Antibody variants against a Prevotella DUF3592 domain-containing protein

The target, a DUF3592 domain-containing protein from Prevotella: MKIERKMISYCALLAYLTIPIYHMWKDNKISETPSVTLGVVDNLYYAHYLPYFSYTYKVNGKRFKGSEKRFGRFGLLKKGDTIIVNYDFKSPDISKPYIRK

The starting antibody Fv, numbered sequentially along each chain: VH: QVQLVQSGAEVKKPGASVKVSCKASGYTFDDSILNWVRQAPRQGLEWMGMIAPEAGLTRYAQKFKDRVTMTRDTSTSTVYMELSSLRSEDTAVYYCARDPLYSGYSRGLDYWGQGTLVTVSS VL: DIVMTQTPLSLSVTPGQPASISCRSSESLLYGDDFSLLYWYLHKPGQPPQLLIYLASNRFSGVPDRFSGSGSGTDFTLKISRVEAEDVGVYYCMQHDDGIYTFGGGTKVEIK

This is the structural model for those sequences.
């Protein structure tokens, strides 16, 4: 029980620390070979007590999925809404919603 | 109040080009997709393509892909549709229509311009 | 490319009677297990098309409740419970798939 609880705490801390690093890596990868397309919001959900949405998009006839936090301009999104998706041309499964610079 | 105001009617000869404008007002220009839809006499609605002003993203129907160009001018909140190599079959009313981005419930093409008649005749 | 097929091509309806229009897509329009990217428009002569139904079953603002949409995936129906003179025009279904829009061929509704 004590070891199990401690292991669960380490896993939660590791996930907490690695989530921002994954997002930084994703941003860097997309910026190397960026492309844009349209996506459709297909679900609204919570993960780690934060509001999220998922979206579907197509590249060359293949479907891909992504997700992002529902903050800022994304806070009013509903299922069926259209968004602009920024994806990596070489690895189209890596994506995020487009942010105007 | 959302408005889409299009440029006036045009008469063109075969082989020429036409450029129709659509000025948007009453909403944030970058928060929607502008679409072009035409209707030839005695025919149905035909989607030609779209532009998303925020990213400059364009998509064209396969039928028009080699002859149509859609552009935007963010400073005037205006989109343009240019159709080249005109034929008599291109005689139609051309509409711009809005599909909102990020707006809560995709409503499809919710606001339409008044239409622009383009006549192609020799 | 998604093909949208409407039936019938035309309807002639006695005022006050119901009307039903079918739309079929060549591919599923279903997203998230619970909604479809399917829209209905009415095009009256001399006016731009007007939105009636979005996401298969939702009435757009100001659309009378005699209009209802149903269906999911590939098969969709627009119903008018009691047709009125102002409902005359051509009805179109439309799909939106990854920024590509496709209209059905249209269904002309007339009053007998």
């Amino acid at each position: 029980m004590k070891i199990e609880r401690k292991m669960i705490s380490y896993c939660a801390l590791l996930a907490y620390l690695t989530i921002p690093i994954y997002h930084m890596w994703k941003d860097n990868k997309i910026s190397e070979t960026p492309s844009v397309t349209l996506g459709v919001v297909d679900n609204l959900y919570y993960a780690h007590y934060l509001p999220y949405f998922s979206y579907t998009y197509k590249v060359n006839g293949k479907r891909f999925k992504g997700s992002e936090k529902r903050f800022g301009r994304f806070g009013l999104l509903k299922k069926g809404d259209t968004i602009i998706v920024n994806y990596d041309f070489k690895s189209p499964d890596i994506s995020k919603p487009y942010i105007r610079k | 109040q959302v408005q889409l105001v299009q440029s006036g009617a045009e008469v063109k000869k075969p082989g020429a080009s036409v450029k129709v404008s659509c000025k948007a007002s009453g909403y944030t220009f970058d928060d929607s997709i502008l679409n072009w839809v035409r209707q030839a006499p005695r025919q149905g609605l035909e989607w030609m393509g779209m532009i998303a002003p925020e990213a400059g993203l364009t998509r064209y129907a396969q039928k028009f892909k080699d002859r149509v160009t859609m552009t935007r001018d963010t400073s005037t909140s205006t989109v343009y549709m240019e159709l080249s190599s005109l034929r008599s079959e291109d005689t139609a009313v051309y509409y711009c229509a809005r599909d909102p981005l990020y707006s809560g419930y995709s409503r499809g093409l919710d606001y339409w311009g008044q239409g622009t008649l383009v006549t192609v005749s020799s | 490319d998604i093909v949208m097929t409407q039936t019938p091509l035309s309807l002639s309806v006695t005022p006050g009677q119901p009307a039903s229009i079918s739309c079929r897509s060549s591919e599923s329009l279903l997203y998230g297990d619970d909604f479809s990217l399917l829209y209905w428009y009415l095009h009256k002569p001399g006016q731009p098309p007007q939105l009636l139904i979005y996401l298969a079953s939702n009435r757009f603002s100001g659309v009378p409740d005699r209009f209802s949409g149903s269906g999911s995936g590939t098969d969709f129906t627009l119903k008018i419970s009691r047709v009125e003179a102002e409902d005359v025009g051509v009805y179109y279904c439309m799909q939106h798939d990854d920024g590509i829009y496709t209209f059905g061929g249209g269904t002309k509704v007339e009053i007998k």

Every structure and binding outcome here is a computed prediction, not a measurement.

Trial 1. How do heavy-chain A52→I and Y105→G together affect binding? Prediction: favourably, and both are kept. In CDR-H2, A52 only grazes target I84, while the larger isoleucine rests against target L38 and I84, a plausible hydrophobic match. In CDR-H3, position 105 hydrogen-bonds to target D81 through its backbone, so glycine preserves that bond. Neither mutation can be credited alone.

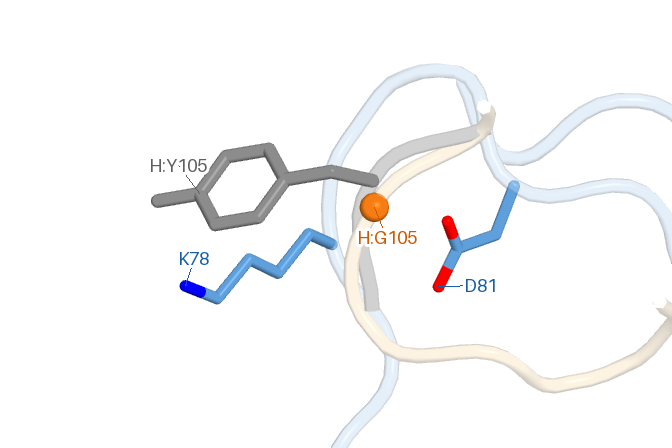
Heavy-chain Y105→G near target K78 and D81, with the old side chain gray, the new residue orange and the target's residues blue. Only one of the repeated predictions is pictured each time, with dashes for its possible hydrogen bonds; the text follows the consensus of the predictions, so the two can differ.

Trial 2. Does pairing heavy-chain Y102→R with G105→D help, hurt or do neither? Prediction: it hurts badly. Y102 in CDR-H3 nestles among target R73, F74, L77 and I83. Arginine gives up that packing and brings a positive charge near target R100, while D105 loses the backbone bond to target D81. Charge repulsion could contribute at either site.

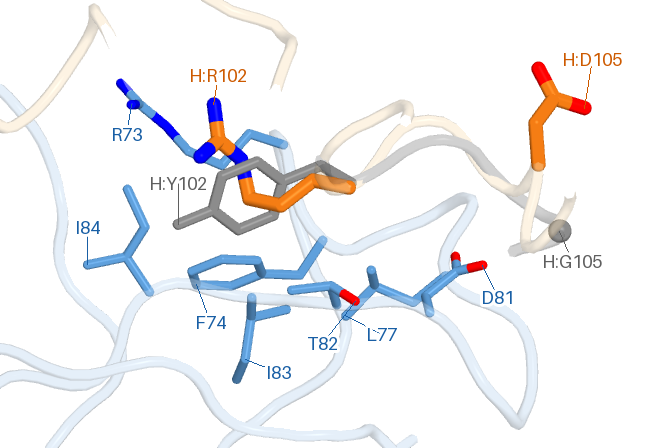
Heavy-chain Y102→R and G105→D with target R73, F74, L77, D81 and I83.

Trial 3. Is heavy-chain G105→K an improvement on the best design so far? Prediction: no, a large step backward. The backbone bond to target D81 survives, and the small contact changes elsewhere do not explain the drop. The loop may need glycine's small size or flexibility.

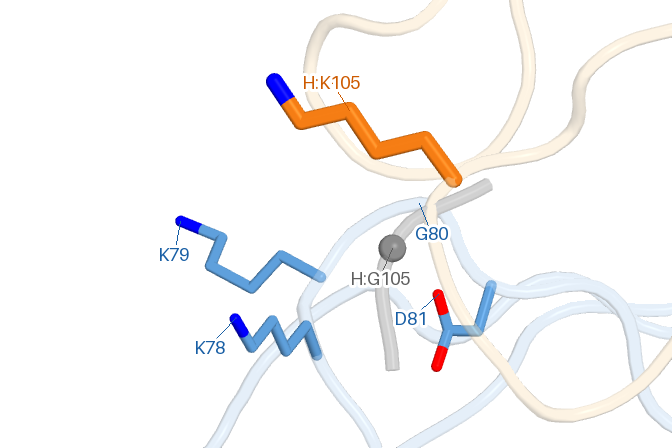
Heavy-chain G105→K beside target K78, K79, G80 and D81.

Trial 4. Which way, if any, do heavy-chain I33→F and R59→W move binding? Prediction: downward. In CDR-H1, phenylalanine keeps the contact with target L38 and adds T82. In CDR-H2, tryptophan trades a hydrogen bond to target T37 for packing against V36 and T37. Heavy-chain I52 loses target L38, suggesting that the added bulk disturbs the existing fit.

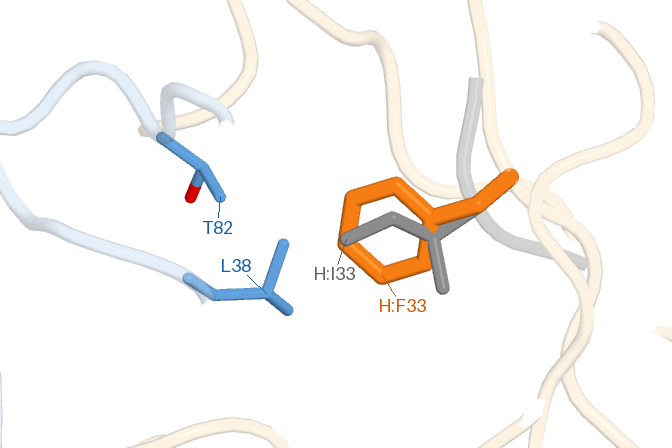
Heavy-chain I33→F with target L38 and T82.

Trial 5. How does light-chain F35→Y stack up against the best design so far? Prediction: behind it. This CDR-L1 ring still lies against target V40, D42, K79 and G80, and it gains hydrogen bonds to the target backbone at V41 and G80. Those bonds may not repay the cost of taking a hydroxyl out of water.

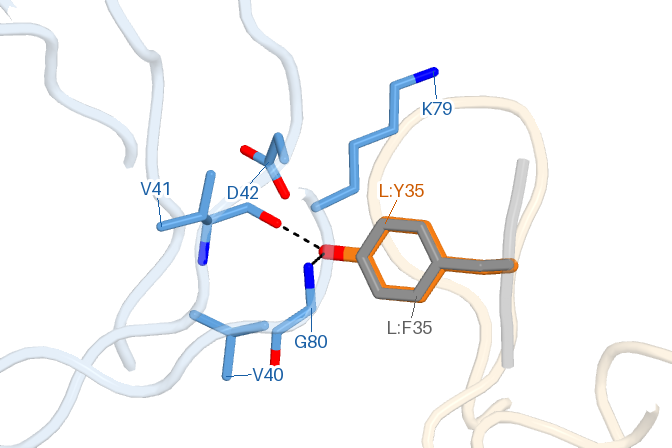
Light-chain F35→Y among target V40, V41, D42, K79 and G80.

Trial 6. Is heavy-chain Y102→F favourable or unfavourable for binding? Prediction: unfavourable. Without its hydroxyl, the ring leaves target F74 and I83 and picks up L76. The hydrogen bonds to the target backbone at T82 and I84 also disappear, so the hydroxyl probably helps hold the whole residue in place.

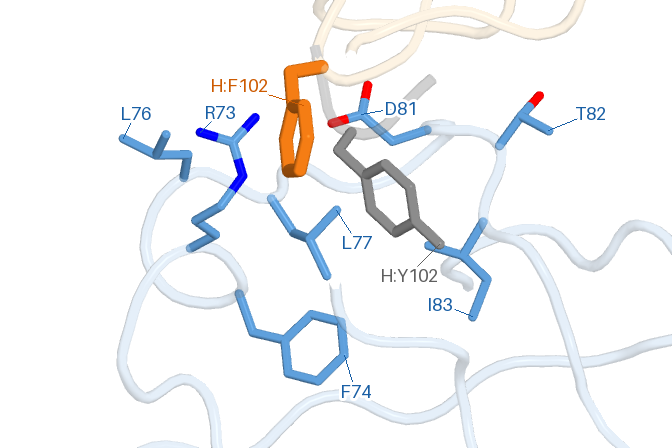
Heavy-chain Y102→F with target R73, F74, L76, L77 and I83.

Trial 7. What effect does heavy-chain L57→T have? Prediction: binding suffers greatly. L57 in CDR-H2 leans on target T37. The shorter, more polar threonine makes no lasting contact, and the antibody docks differently. Leucine's reach may help set the orientation.

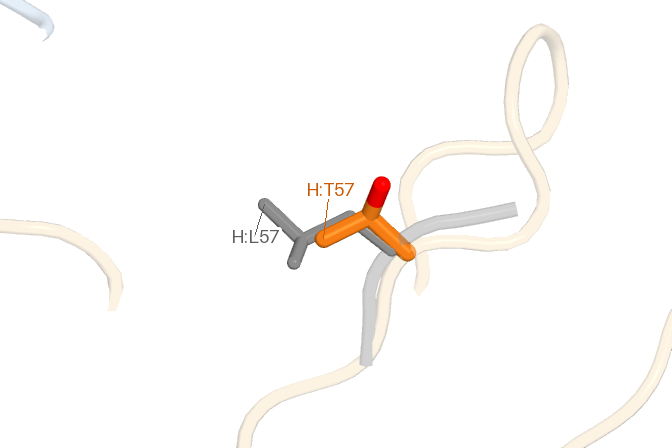
Heavy-chain L57→T, with the previous binder overlaid on the new pose and no target residue close enough to draw.

Trial 8. Is heavy-chain L34→M helpful, harmful or neutral? Prediction: neutral, so leucine stays. Neither side chain makes sustained contact with the target from this CDR-H1 position, which may be why a similar hydrophobic residue is tolerated.

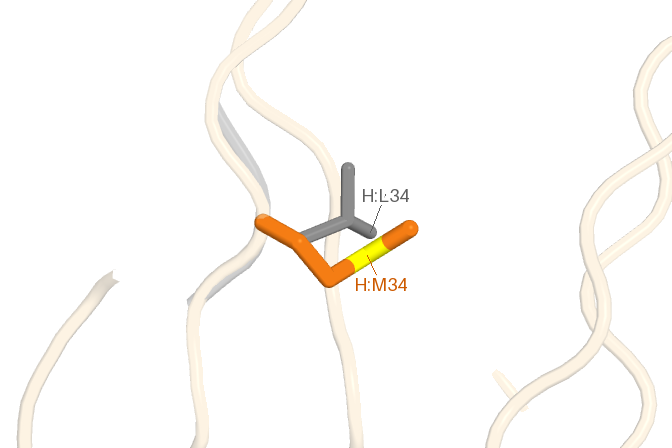
Heavy-chain L34→M, with no target residue close enough to draw.

Trial 9. Does heavy-chain L57→D improve on the best design so far? Prediction: no, it is far worse. Aspartate loses the contact with target T37, the antibody shifts, and light-chain packing against target T56, K58 and G80 falls away. As with threonine, a short polar side chain seems unable to stand in for leucine.

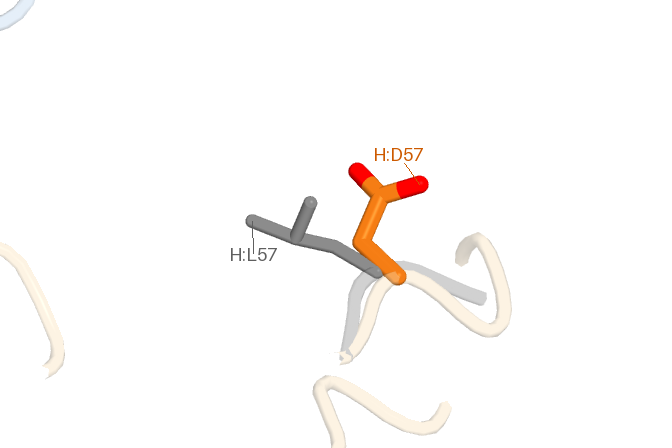
Heavy-chain L57→D, with the previous binder overlaid on the new pose and no target residue within drawing range.

Trial 10. In what direction, if any, do heavy-chain R59→K and light-chain L37→Y move binding? Prediction: it stays about level, and neither is kept. Lysine loses arginine's hydrogen bond to target T37. The CDR-L1 tyrosine retains target V40 and bonds to the backbone of target G80, but heavy-chain S106 lets go of that same residue. Gains and losses may cancel.

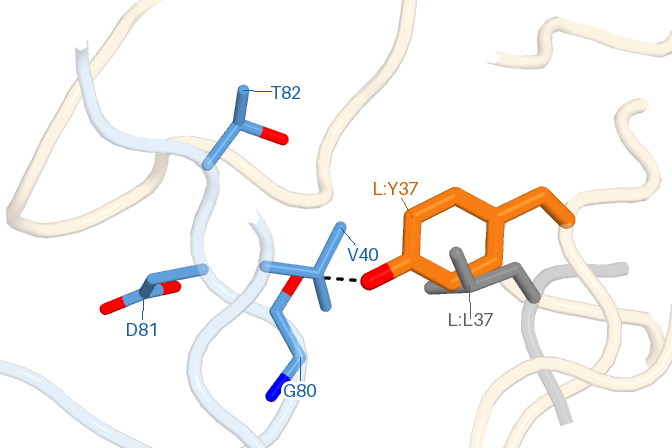
Light-chain L37→Y with target V40, G80, D81 and T82.

Trial 11. How does heavy-chain I52→D compare with the best design so far? Prediction: far behind it. The packing against target L38 and I84 vanishes, and the antibody adopts a different pose. A charged carboxylate is costly to bury and probably suits this hydrophobic patch poorly.

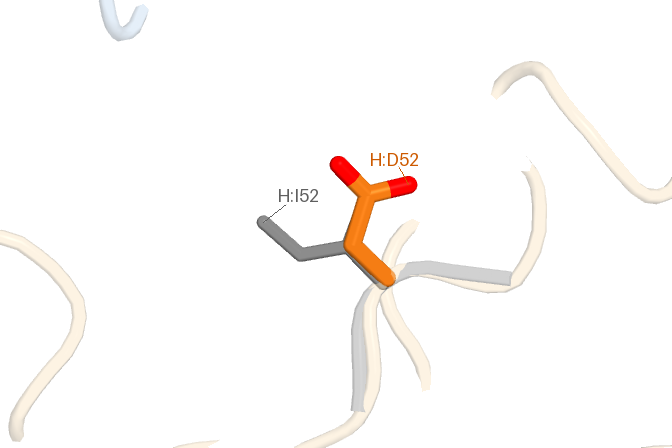
Heavy-chain I52→D, with the previous binder overlaid on the new pose and no target residue near enough to show.

Trial 12. Is heavy-chain S103→Y favourable or unfavourable? Prediction: neither, and serine stays. Serine in CDR-H3 only brushes target D81, whereas tyrosine reaches target L76 and hydrogen-bonds to the backbone of target R73. Its neighbour, heavy-chain Y102, loses packing against target R73 and F74, which may offset the gain.

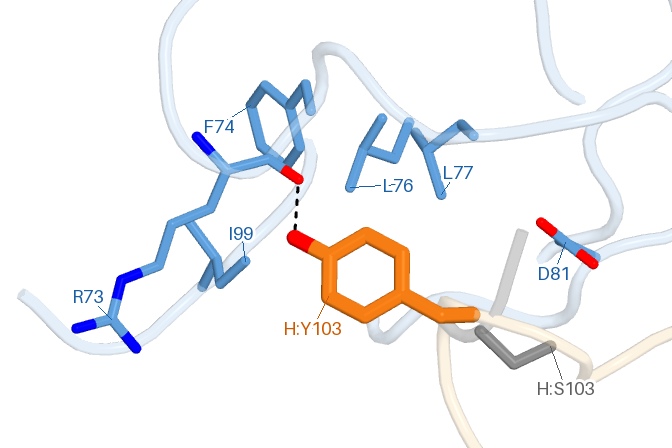
Heavy-chain S103→Y with target R73, F74, L76, L77 and D81.

Trial 13. What does light-chain G99→K do to binding? Prediction: binding suffers. This CDR-L3 glycine hardly meets target L38, while lysine lies against target L38 and T82 and hydrogen-bonds to the latter. Other light-chain residues lose packing against target V40, K58 and G80, so making room for lysine may unsettle them.

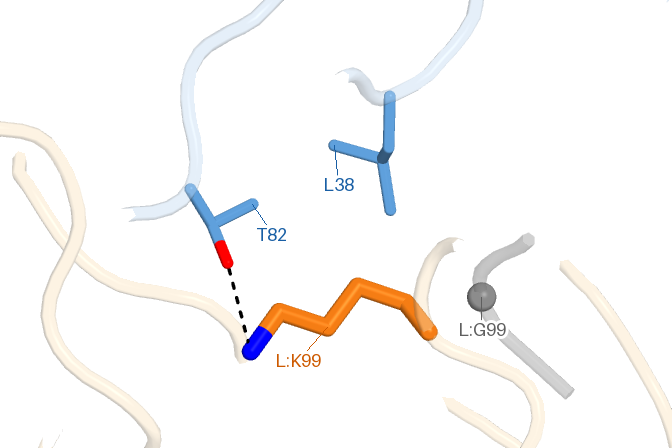
Light-chain G99→K beside target L38 and T82.

Trial 14. Does heavy-chain D30→L help, hurt or leave binding alone? Prediction: it helps, and is carried forward. In CDR-H1, a salt bridge to target R100 gives way to packing against the same residue. Hydrogen bonds also appear from heavy-chain E54 to target Y98 and from heavy-chain S103 to target D81. Salt bridges can be worth little when water competes, and arginine's long side chain may offer leucine a useful surface.

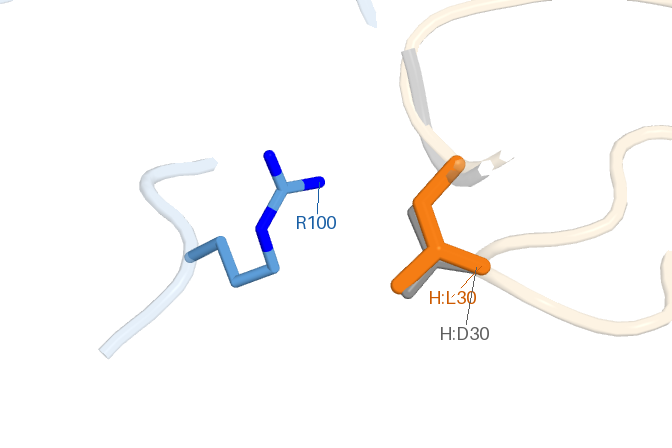
Heavy-chain D30→L beside target R100.

Trial 15. Are heavy-chain L30→E and light-chain Y31→H an improvement on the best design so far? Prediction: no, a step backward. Glutamate still touches target R100 but forms no salt bridge. In CDR-L1, histidine hydrogen-bonds to target D42 instead of R63, while light-chain D97 and D98 lose packing against target K58. Either mutation could be responsible.

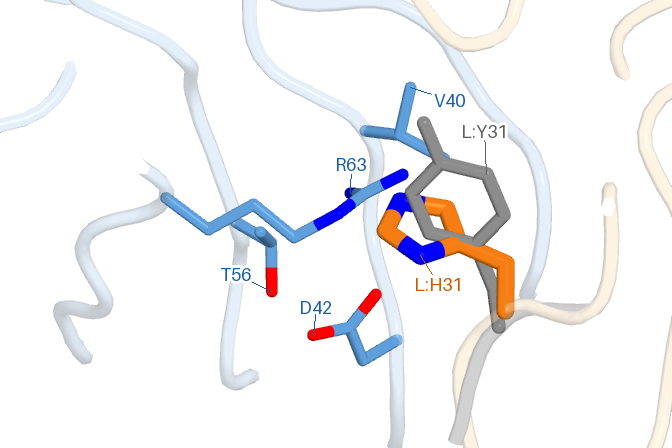
Light-chain Y31→H with target V40, D42, T56 and R63.

Trial 16. Which way, if any, does heavy-chain A55→V move binding? Prediction: upward, and valine is kept. Alanine in CDR-H2 scarcely reaches target V36, but valine fits against target V36, I84 and Y98. Its extra methyl groups appear to fill spare room over a hydrophobic surface.

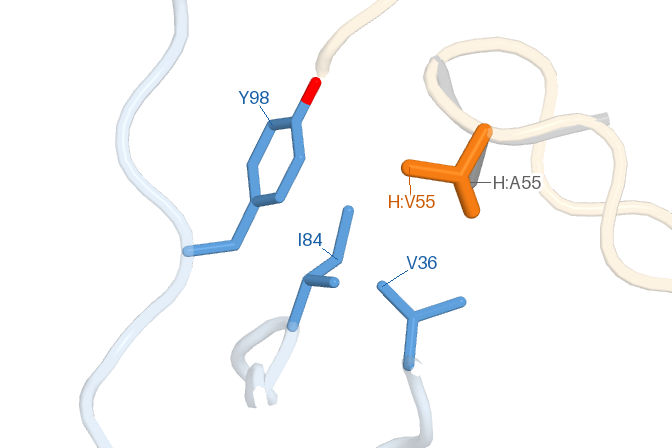
Heavy-chain A55→V among target V36, I84 and Y98.

Trial 17. How do heavy-chain S103→R and light-chain Y31→M measure up to the best design so far? Prediction: roughly level, and neither is kept. Arginine exchanges a hydrogen bond to target D81 for contact with target L76, and methionine touches target V40 as tyrosine does. Light-chain D97 gains a salt bridge to target R63, perhaps balancing losses such as the backbone bond from heavy-chain G104 to target D81.

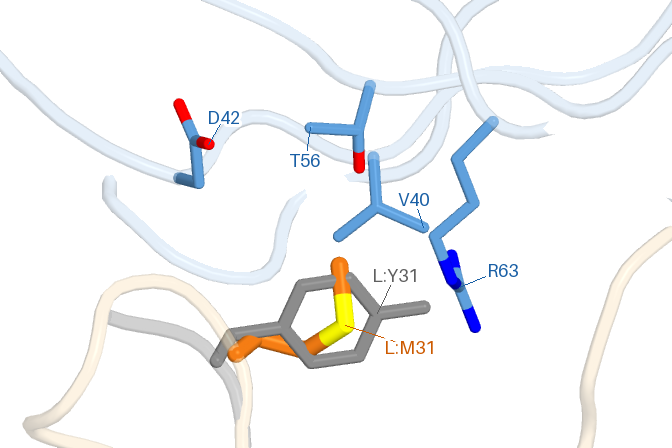
Light-chain Y31→M with target V40, D42, T56 and R63.

The best design overall comes from trial 16 and carries heavy-chain D30→L, A52→I, A55→V and Y105→G, with the light chain unchanged. It is predicted to bind far better than the start, and its interface is modelled with confidence.

Its sequence: VH: QVQLVQSGAEVKKPGASVKVSCKASGYTFLDSILNWVRQAPRQGLEWMGMIIPEVGLTRYAQKFKDRVTMTRDTSTSTVYMELSSLRSEDTAVYYCARDPLYSGGSRGLDYWGQGTLVTVSS VL: DIVMTQTPLSLSVTPGQPASISCRSSESLLYGDDFSLLYWYLHKPGQPPQLLIYLASNRFSGVPDRFSGSGSGTDFTLKISRVEAEDVGVYYCMQHDDGIYTFGGGTKVEIK

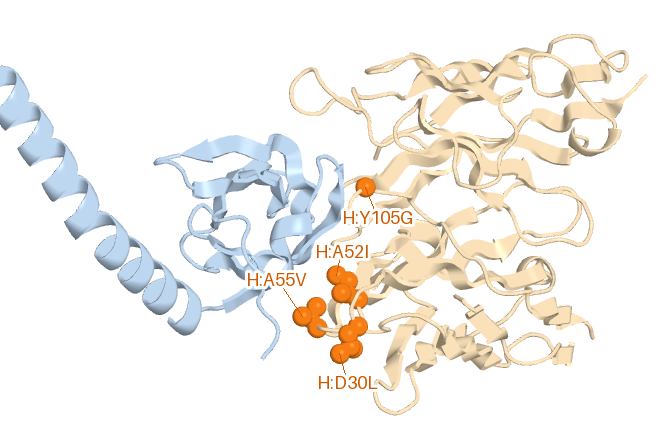
The final complex, with the target pale blue, the binder pale orange and the side chains that differ from the start as orange spheres.

Against this target, the predictions favour medium-sized hydrophobic side chains over the strand residues V36, L38 and I84, supplied by heavy-chain I33, I52, V55 and L101. They prefer leucine to aspartate at heavy-chain 30, beside target R100, which forms salt bridges with heavy-chain D31 and E54. They also prefer leucine to short polar residues at heavy-chain 57, even though it has no steady contact in the final model.

In CDR-H3, they favour tyrosine at heavy-chain 102, for both its ring and its hydroxyl, and glycine at 105, within a stretch of backbone that bonds to target D81. On the light chain, phenylalanine suits position 35, covering target V40 and G80, while acidic D34 and D97 pair with target K79 and K58.

The changes to avoid, on these predictions, are aspartate at heavy-chain 52 or 57, lysine in place of glycine at heavy-chain 105 or light-chain 99, and large aromatics at heavy-chain 33 and 59 together. An added contact seems most useful when it leaves the main existing ones in place.